A phenylalanine sits amid methionines and threonines on a patch of β-strands, bordered by short loops. This is the binding site on our target, a secretion system C-terminal sorting domain-containing protein from a Cytophagales bacterium, and the binder is a 125-residue nanobody. Nothing here has been measured: every structure and every effect on binding is a model's prediction.

The target: MGPCGSNGSARGIHFEEFAEDLQFTLFPNPAHDLVSLEIANPTSAAYTLTIMGMDGRTIETVVVNASEGSARVQQSISLQALSPGLYFINVTSGKQTLSQMVVKE

The starting nanobody: DVQLVESGGGSVQAGGSLRLSCAASGKFRSIDVMGWFRQAPGKEREGVAAGDSSGRITYYADSVKGRFTVSLDNAENTVYLQMNSLKPEDTALYYCAAYDLFRGPLVEDPFNKYWGQGTQVTVSS

Backbone model:
């Protein structure tokens, strides 16, 4: 639990502040027809990826399984069927969620 | 709740310039992406330009690349659209949008988007 404002007595184990449990990168961004999604230090056996349009509407949902023993998950996502524009990719791991912006050129 | 206040619209001759601005105010968790849409009569609303709060990633519609520049002022939660070399085809109602890209425990509504009321841009030939 949080400290009472005492300097240095911080929240010793505030591991809940670690967004590191669910982090991913998208590259290249901007992308053309293909964007790579990478999750370092995967903590889940599966991740649900949702591609959303600029208006927030769901376009596509993909499930990605993590290989046992891998230090990372990498998944190619095709944007070929999409018009150039701003999109968002949401990643969900059962307990956590995170969205990031991706631009298709 | 969040309010987006647009300004800078108006009428201009083709080849002219306008600068739109949109400030976010009210109670919000974060603003991670801001941008602009437009809608001309009888057409679907389309994305025009957007940028993330870091300034590293920007989006421009093909029809405006090289003519429009989006920029964000994070301290003021304000997005700008500098519109140069305007064409009659740019005539539309321009809307500001702001996005809260949630990070954390799984909740039902991890993604929030806010809209402005729109400001009219009219470009005469």
């Amino acid at each position: 639990m949080g400290p009472c404002g005492s300097n240095g007595s911080a929240r010793g184990i505030h591991f809940e502040e670690f967004a590191e449990d669910l982090q991913f990168t998208l590259f290249p961004n901007p992308a053309h027809d293909l964007v790579s999604l990478e999750i370092a230090n995967p903590t889940s056996a599966a991740y649900t990826l949702t591609i959303m349009g600029m208006d927030g509407r769901t376009i596509e949902t993909v499930v990605v399984n993590a290989s046992e023993g891998s230090a990372r998950v990498q998944q190619s996502i095709s944007l070929q069927a999409l018009s150039p524009g701003l999109y968002f990719i949401n990643v969900t791991s059962g307990k956590q969620t995170l969205s990031q912006m991706v631009v298709k050129e | 709740d969040v309010q987006l206040v647009e300004s800078g619209g108006g009428s201009v001759q083709a080849g002219g310039s306008l600068r739109l601005s949109c400030a976010a105010s009210g109670k919000f968790r974060s603003i991670d992406v801001m941008g602009w849409f437009r809608q001309a009569p009888g057409k679907e609303r389309e994305g025009v330009a957007a940028g993330d709060s870091s300034g590293r990633i920007t989006y421009y519609a093909d029809s405006v690349k090289g003519r429009f520049t989006v920029s964000l002022d994070n301290a003021e939660n304000t997005v700008y659209l500098q519109m140069n070399s305007l064409k009659p085809e740019d005539t539309a109602l321009y809307y500001c949008a702001a996005y809260d890209l949630f990070r954390g425990p799984l909740v039902e509504d991890p993604f929030n988007k806010y809209w402005g009321q729109g400001t009219q841009v009219t470009v005469s030939s």

Numbering runs sequentially along each chain and follows no antibody scheme. Each mutant makes two replacements in the nanobody and is compared with the working design, the best one so far.

## Positions 99 and 111

Is it true, as a colleague thinks, that Y99A with F111Y binds more poorly than the starting design? Yes, far more poorly in the prediction, with no reliable pose.

In CDR3, Tyr99 hydrogen-bonds to the backbone of the target's Met54 and packs against Met54 and Phe88, while Phe111 lies on the target's Gly56 and Phe88. Alanine removes one ring and tyrosine adds a polar hydroxyl to the other, and either could hurt.

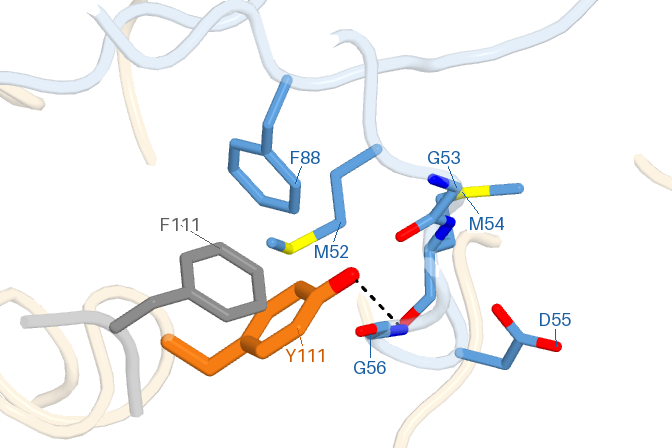
F111Y near the target's Met52, Gly56 and Phe88, with the old side chain gray, the new one orange and target residues blue. These views use one predicted model apiece and draw its polar contacts as dashes; the text goes by what most predictions agree on, which may be fewer bonds.

## Positions 99 and 105

Had the binder carried Y99R and P105L, would it hold on more firmly? No, the model expects a far weaker hold and cannot place it confidently.

Arginine puts a flexible, charged chain where Tyr99 meets a greasy surface. Pro105 only grazes the target's Lys95 to Thr97, though it may help shape CDR3.

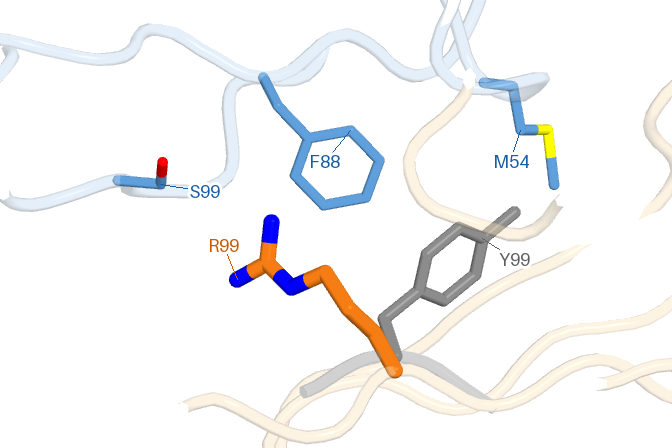
Y99R laid onto the earlier pose, near the target's Met54, Phe88 and Ser99.

## Positions 104 and 111

G104Y with F111W: keep or toss? Toss; predicted binding worsens.

Tryptophan reaches further than Phe111, adding the target's Met52 and Ser99. Tyr104 loses the glycine's backbone hydrogen bond to the target's Thr97, although the binder's Leu101 and Arg103 gain backbone bonds. The contacts are too mixed to explain the decline.

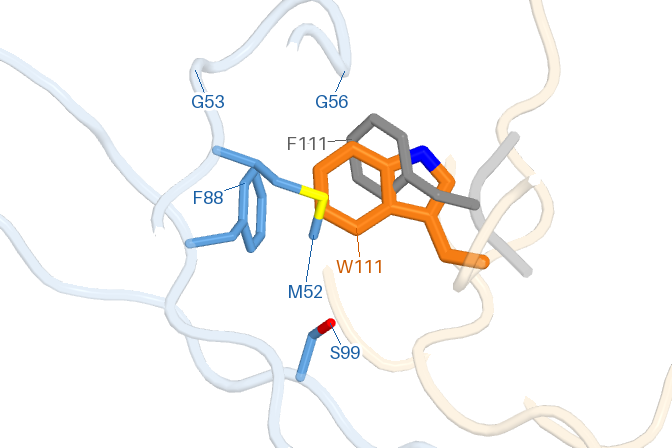
F111W beside the target's Met52, Gly56, Phe88 and Ser99.

## Positions 110 and 113

Is my colleague right that P110G with K113P weakens binding? No, it is predicted to bind more strongly, and becomes the working design.

Gly110 gives up the proline's contact with the target's Thr97. Pro113 still touches the target's Asp55 but loses the lysine's hydrogen bond. The pose shifts: backbone bonds from the binder's Gly104 and Leu106 disappear, and Leu101 forms one with the target's Ser99. Relocating a rigid proline may let CDR3 settle more comfortably.

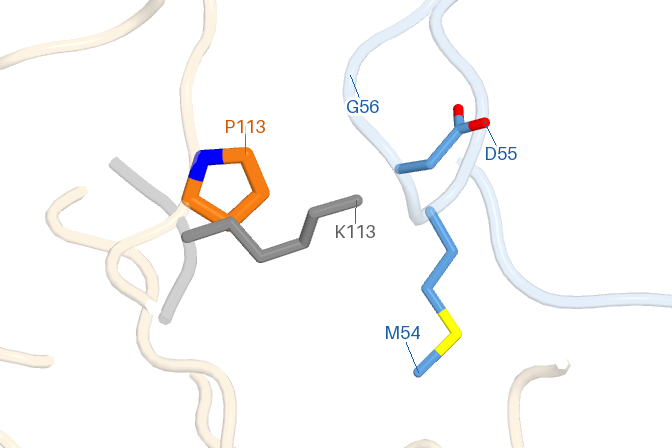
K113P beside the target's Met54, Asp55 and Gly56.

## Positions 59 and 106

Would Y59G and L106F give a firmer grip? No, the computed grip is far weaker, and no dependable pose emerges.

Tyr59, in CDR2, covers the target's Met54, Gly85 and Leu86, and glycine leaves nothing to cover them with. Phenylalanine may also be too bulky where Leu106 now rests, on the target's Thr50 and Asn90.

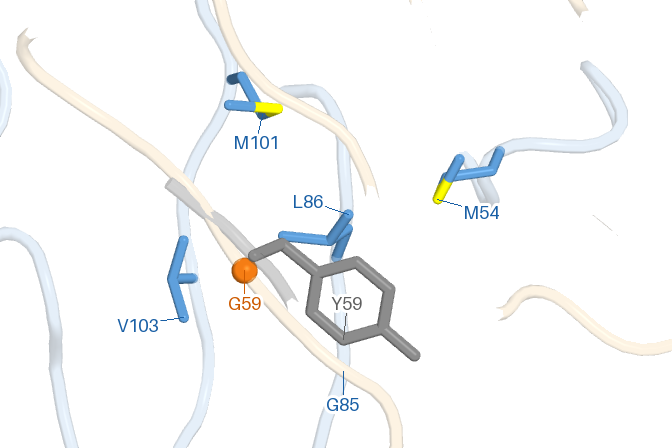
Y59G near the target's Met54, Gly85 and Leu86.

## Positions 59 and 111

Keep or toss Y59M with F111Y? Toss; predicted binding falls sharply, and the pose is uncertain.

Methionine is hydrophobic but lacks the flat face of Tyr59. The other replacement brings a hydroxyl to the ring that packs on the target's Met52 and Phe88, so the blame cannot be assigned.

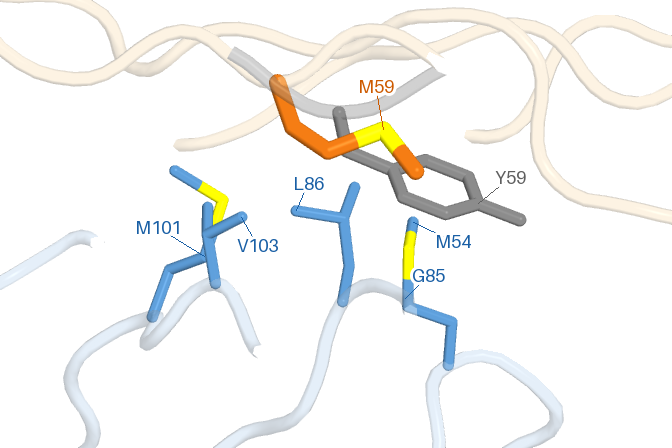
Y59M near the target's Met54, Gly85 and Leu86.

## Positions 57 and 111

My colleague suspects that I57L with F111Y binds more poorly. Does it? Yes, according to the model.

In CDR2, Ile57 packs only on the target's Met101, whereas leucine also reaches Asn29, Pro30 and Val103. But the pose shifts, and Tyr111 keeps the target's Met52 while losing Phe88. That loss may outweigh the gain.

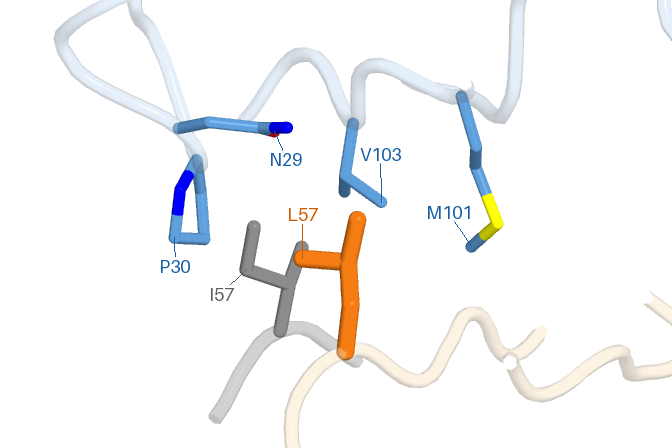
I57L among the target's Asn29, Pro30, Met101 and Val103.

## Positions 57 and 104

With I57L and G104N, would the binder hold more tightly? Yes, far more tightly by prediction, and this is the new working design.

Leu57 again spans the target's Asn29, Pro30, Met101 and Val103. It branches further from the backbone than isoleucine, which seems to suit this mostly nonpolar corner. Asn104 packs on the target's Thr97, which glycine only brushed, and Leu106 picks up the target's Thr48. Both replacements may contribute.

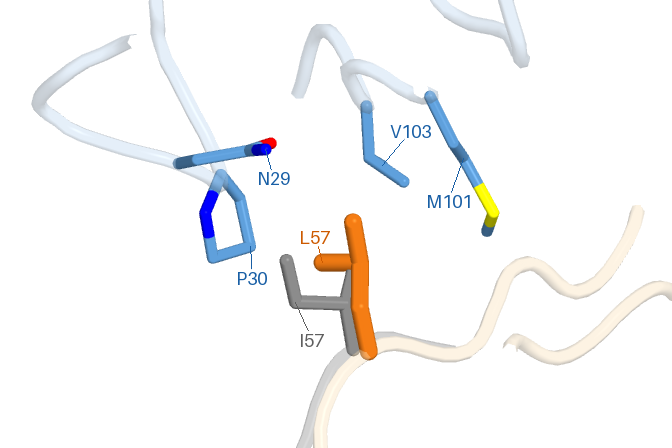
I57L with the target's Asn29, Pro30, Met101 and Val103.

## Positions 110 and 111

G110P with F111L: worth keeping? No; modelled binding worsens.

Neither glycine nor proline at 110 makes steady contact. Phe111 now spans the target's Met52, Gly56, Phe88 and Ser99, while leucine merely skims Gly56. The smaller side chain probably underfills the space.

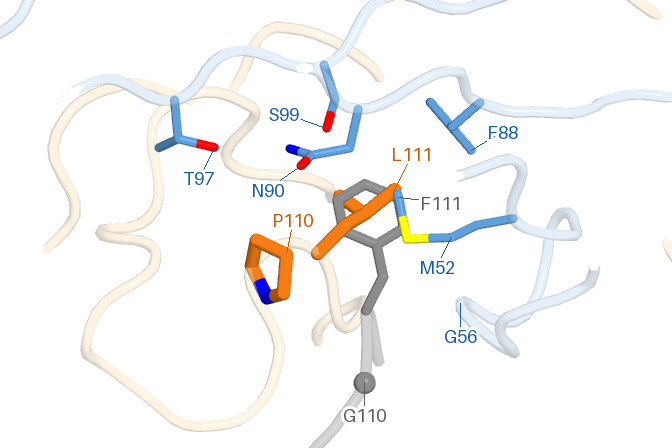
F111L and G110P near the target's Met52, Gly56, Phe88 and Thr97.

## Positions 99 and 106

Does Y99R with L106I bind more poorly, as my colleague believes? Yes, the predicted loss is large, and no convincing pose remains.

Isoleucine is a modest change to Leu106, which touches the target's Thr48. The likelier cause is losing Tyr99, with its bond to the target's Met54 and its ring against Phe88.

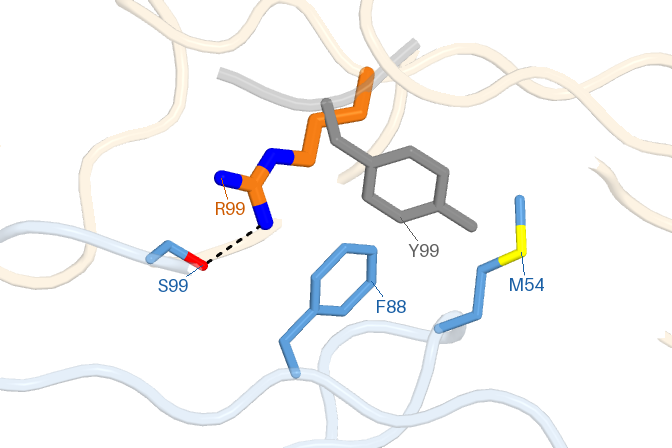
Y99R near the target's Met54, Phe88 and Ser99.

## Positions 102 and 106

Had we used F102M and L106I, would the hold be firmer? No, it is predicted to be about as firm, so the working design stays.

Met102 loosens the phenylalanine's contact with the target's Leu98, while Ile106 keeps the target's Thr48 and adds Thr92. Unless the effects cancel, both positions are tolerant, which points to Y99R in the previous mutant.

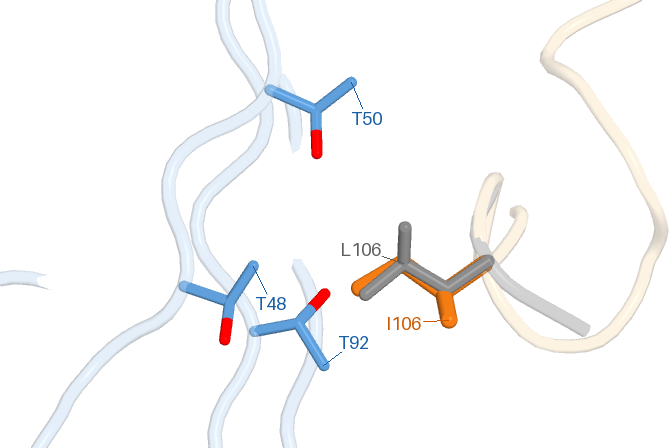
L106I beside the target's Thr48, Thr50 and Thr92.

## Positions 57 and 111 again

L57I with F111T: keep or toss? Toss; computed binding is weaker.

Ile57 retreats to the target's Met101 alone, and the small, polar Thr111 holds none of the phenylalanine's contacts. Two hydrophobic patches lose cover at once.

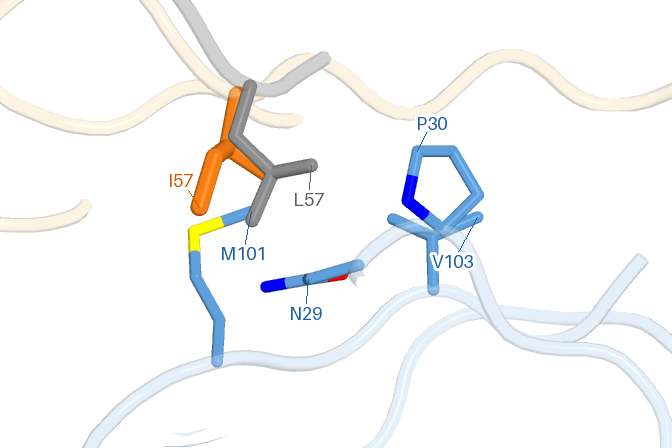
L57I near the target's Asn29, Pro30, Met101 and Val103.

## Positions 111 and 113

My colleague expects F111G with P113T to bind more poorly. Is that so? Yes, far more poorly in the model, which finds no trustworthy pose.

Glycine removes the whole ring from the target's Met52 and Phe88. Pro113 only brushes the target's Asp55, but losing it as well may leave CDR3 too floppy.

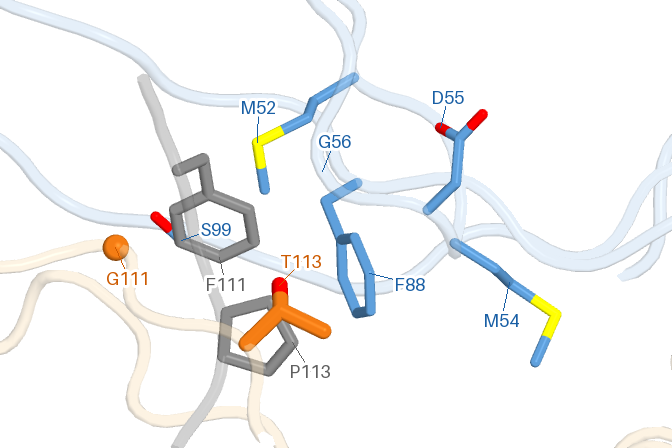
F111G and P113T near the target's Met52, Asp55, Gly56 and Phe88.

## Positions 58 and 59

Would T58V and Y59S tighten the hold? No, it is expected to be far looser.

Val58, like threonine, hardly touches the target's Met101 and Val103. Ser59 keeps the target's Leu86 but cannot reach Met54 or Gly85, making the missing ring the likely problem. A new hydrogen bond from the binder's Arg56 to the target's Asn29 does not compensate.

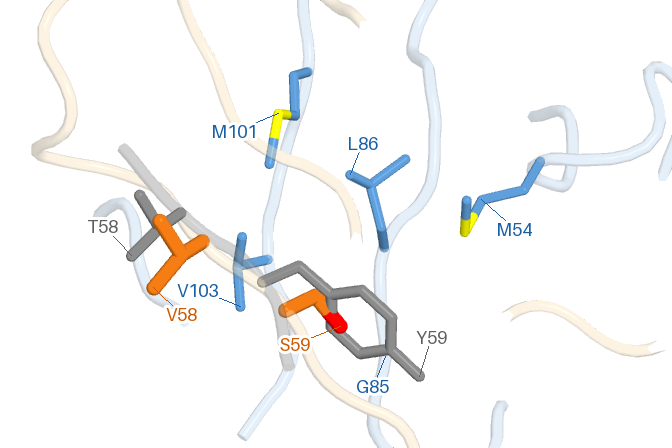
Y59S and T58V near the target's Met54, Gly85, Leu86 and Val103.

## Positions 102 and 111

Keep or toss F102M with F111Y? Toss; predicted binding is far worse.

Met102 again sits loosely by the target's Leu98, and Tyr111 retains only the target's Met52, losing Gly56, Phe88 and Ser99. Since F102M was tolerated alongside L106I, suspicion falls on the hydroxyl, which may not fit this nonpolar spot.

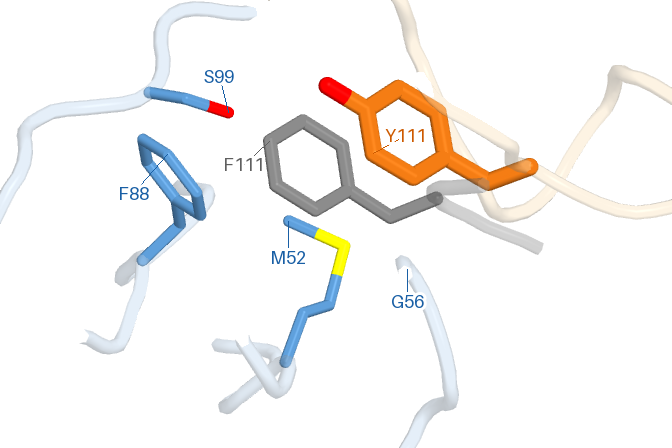
F111Y near the target's Met52, Gly56, Phe88 and Ser99.

## Positions 57 and 105

Is my colleague correct that L57T with P105H binds more weakly? Yes, the modelled drop is large.

Of the leucine's partners on the target, Thr57 reaches only Met101. Pro105 now packs on the target's Thr50, Met52 and Asn90, and histidine keeps none of them. Its neighbors Asn104 and Leu106 lose contacts too, suggesting that this stretch of CDR3 lifts away.

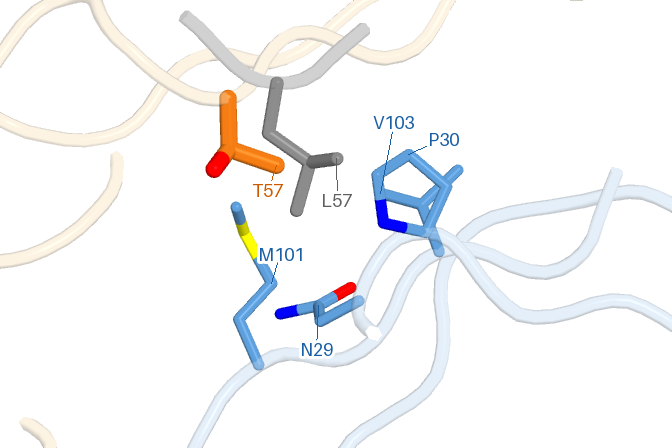
L57T near the target's Asn29, Pro30, Met101 and Val103.

## Positions 104 and 111 again

Had the binder carried N104G and F111L, would it grip better? No, it is predicted to grip less firmly.

This time Leu111 packs on the target's Met52, Gly56 and Phe88, and even forms a backbone bond with Gly56. But Gly104 only grazes the target's Thr97, and the binder's Pro105 loses its packing. Asn104 may help seat that proline, though F111L could share the blame.

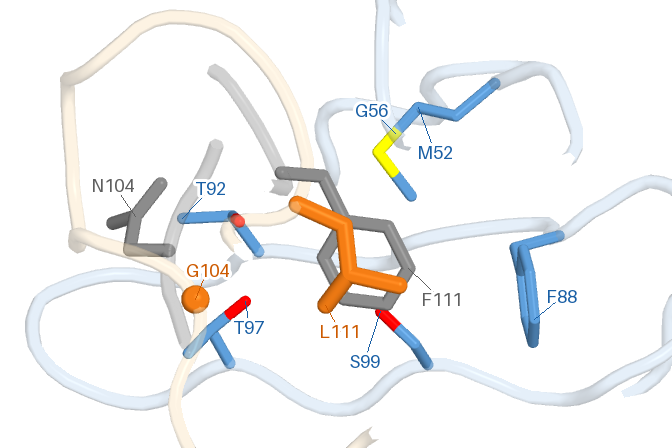
F111L and N104G near the target's Met52, Gly56, Phe88 and Thr97.

## Positions 55 and 108

G55S with E108D: keep or toss? Keep; predicted binding improves, making this the working design.

Neither position, in CDR2 and CDR3 respectively, touches the target steadily before or after. The binder's Pro113 regains its packing on the target's Asp55, but the contacts do not really explain the gain.

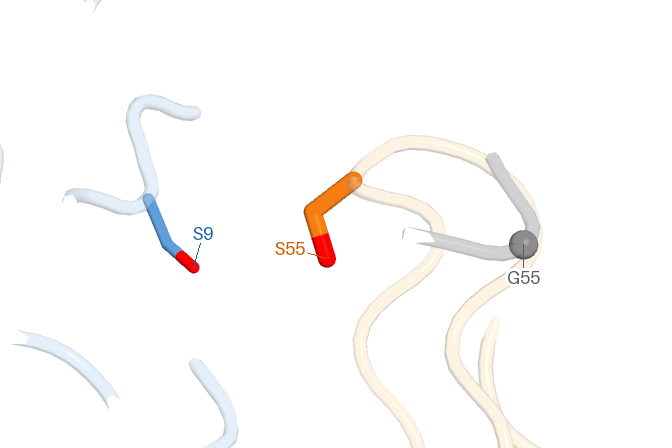
G55S near the target's Ser9, with the old binder laid onto the new pose.

## Positions 29 and 101

Does R29Y with L101F bind more poorly, as my colleague thinks? Yes, far more poorly by prediction.

In CDR1, Arg29 makes no steady contact, and tyrosine just brushes the target's Asn7. Phe101 keeps the leucine's packing on the target's Phe88 and Ser99 but loses the backbone bond to Ser99. The pose shifts and the binder's Asn104 and Pro105 lose contacts, perhaps because the larger ring pushes CDR3 aside.

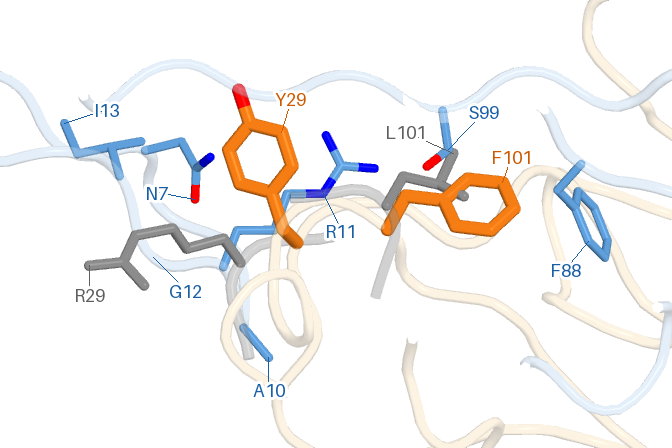
L101F and R29Y near the target's Asn7, Phe88 and Ser99.

## What this target wants

The best design carries G55S, I57L, G104N, E108D, P110G and K113P. It has a confidently modelled interface and is predicted to bind far better than the start.

Its sequence: DVQLVESGGGSVQAGGSLRLSCAASGKFRSIDVMGWFRQAPGKEREGVAAGDSSSRLTYYADSVKGRFTVSLDNAENTVYLQMNSLKPEDTALYYCAAYDLFRNPLVDDGFNPYWGQGTQVTVSS

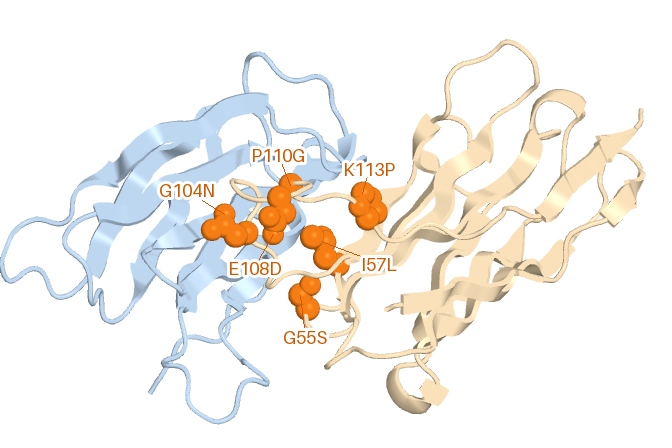
The final complex, with the target pale blue, the binder pale orange and side chains that differ from the start as orange spheres.

The predictions favor close hydrophobic cover of the target's Met52, Met54, Phe88 and Met101. Three binder rings supply much of it: Tyr59 over Met54 and Leu86, Tyr99 on Phe88 with a hydrogen bond to the Met54 backbone, and Phe111 across Met52 and Phe88. The binder's Val33 and framework Phe37, never varied, add to this cover.

Around that core, the model prefers Leu57 reaching toward the target's Pro30 and Val103, Leu101 pairing its backbone with the target's Ser99, and Asn104 and Pro105 lying against the target's strands. It also favors Gly110 with Pro113, and Ser55 with Asp108. Positions 102 and 106 appear to accept similar hydrophobic side chains.

Replacements came in pairs, so single-residue lessons are inferences. Still, the predictions argue against removing the ring at 59 or 99, shortening Leu57, or enlarging Leu101 or Pro105. Every mutant that replaces Phe111 fares worse, even with tyrosine.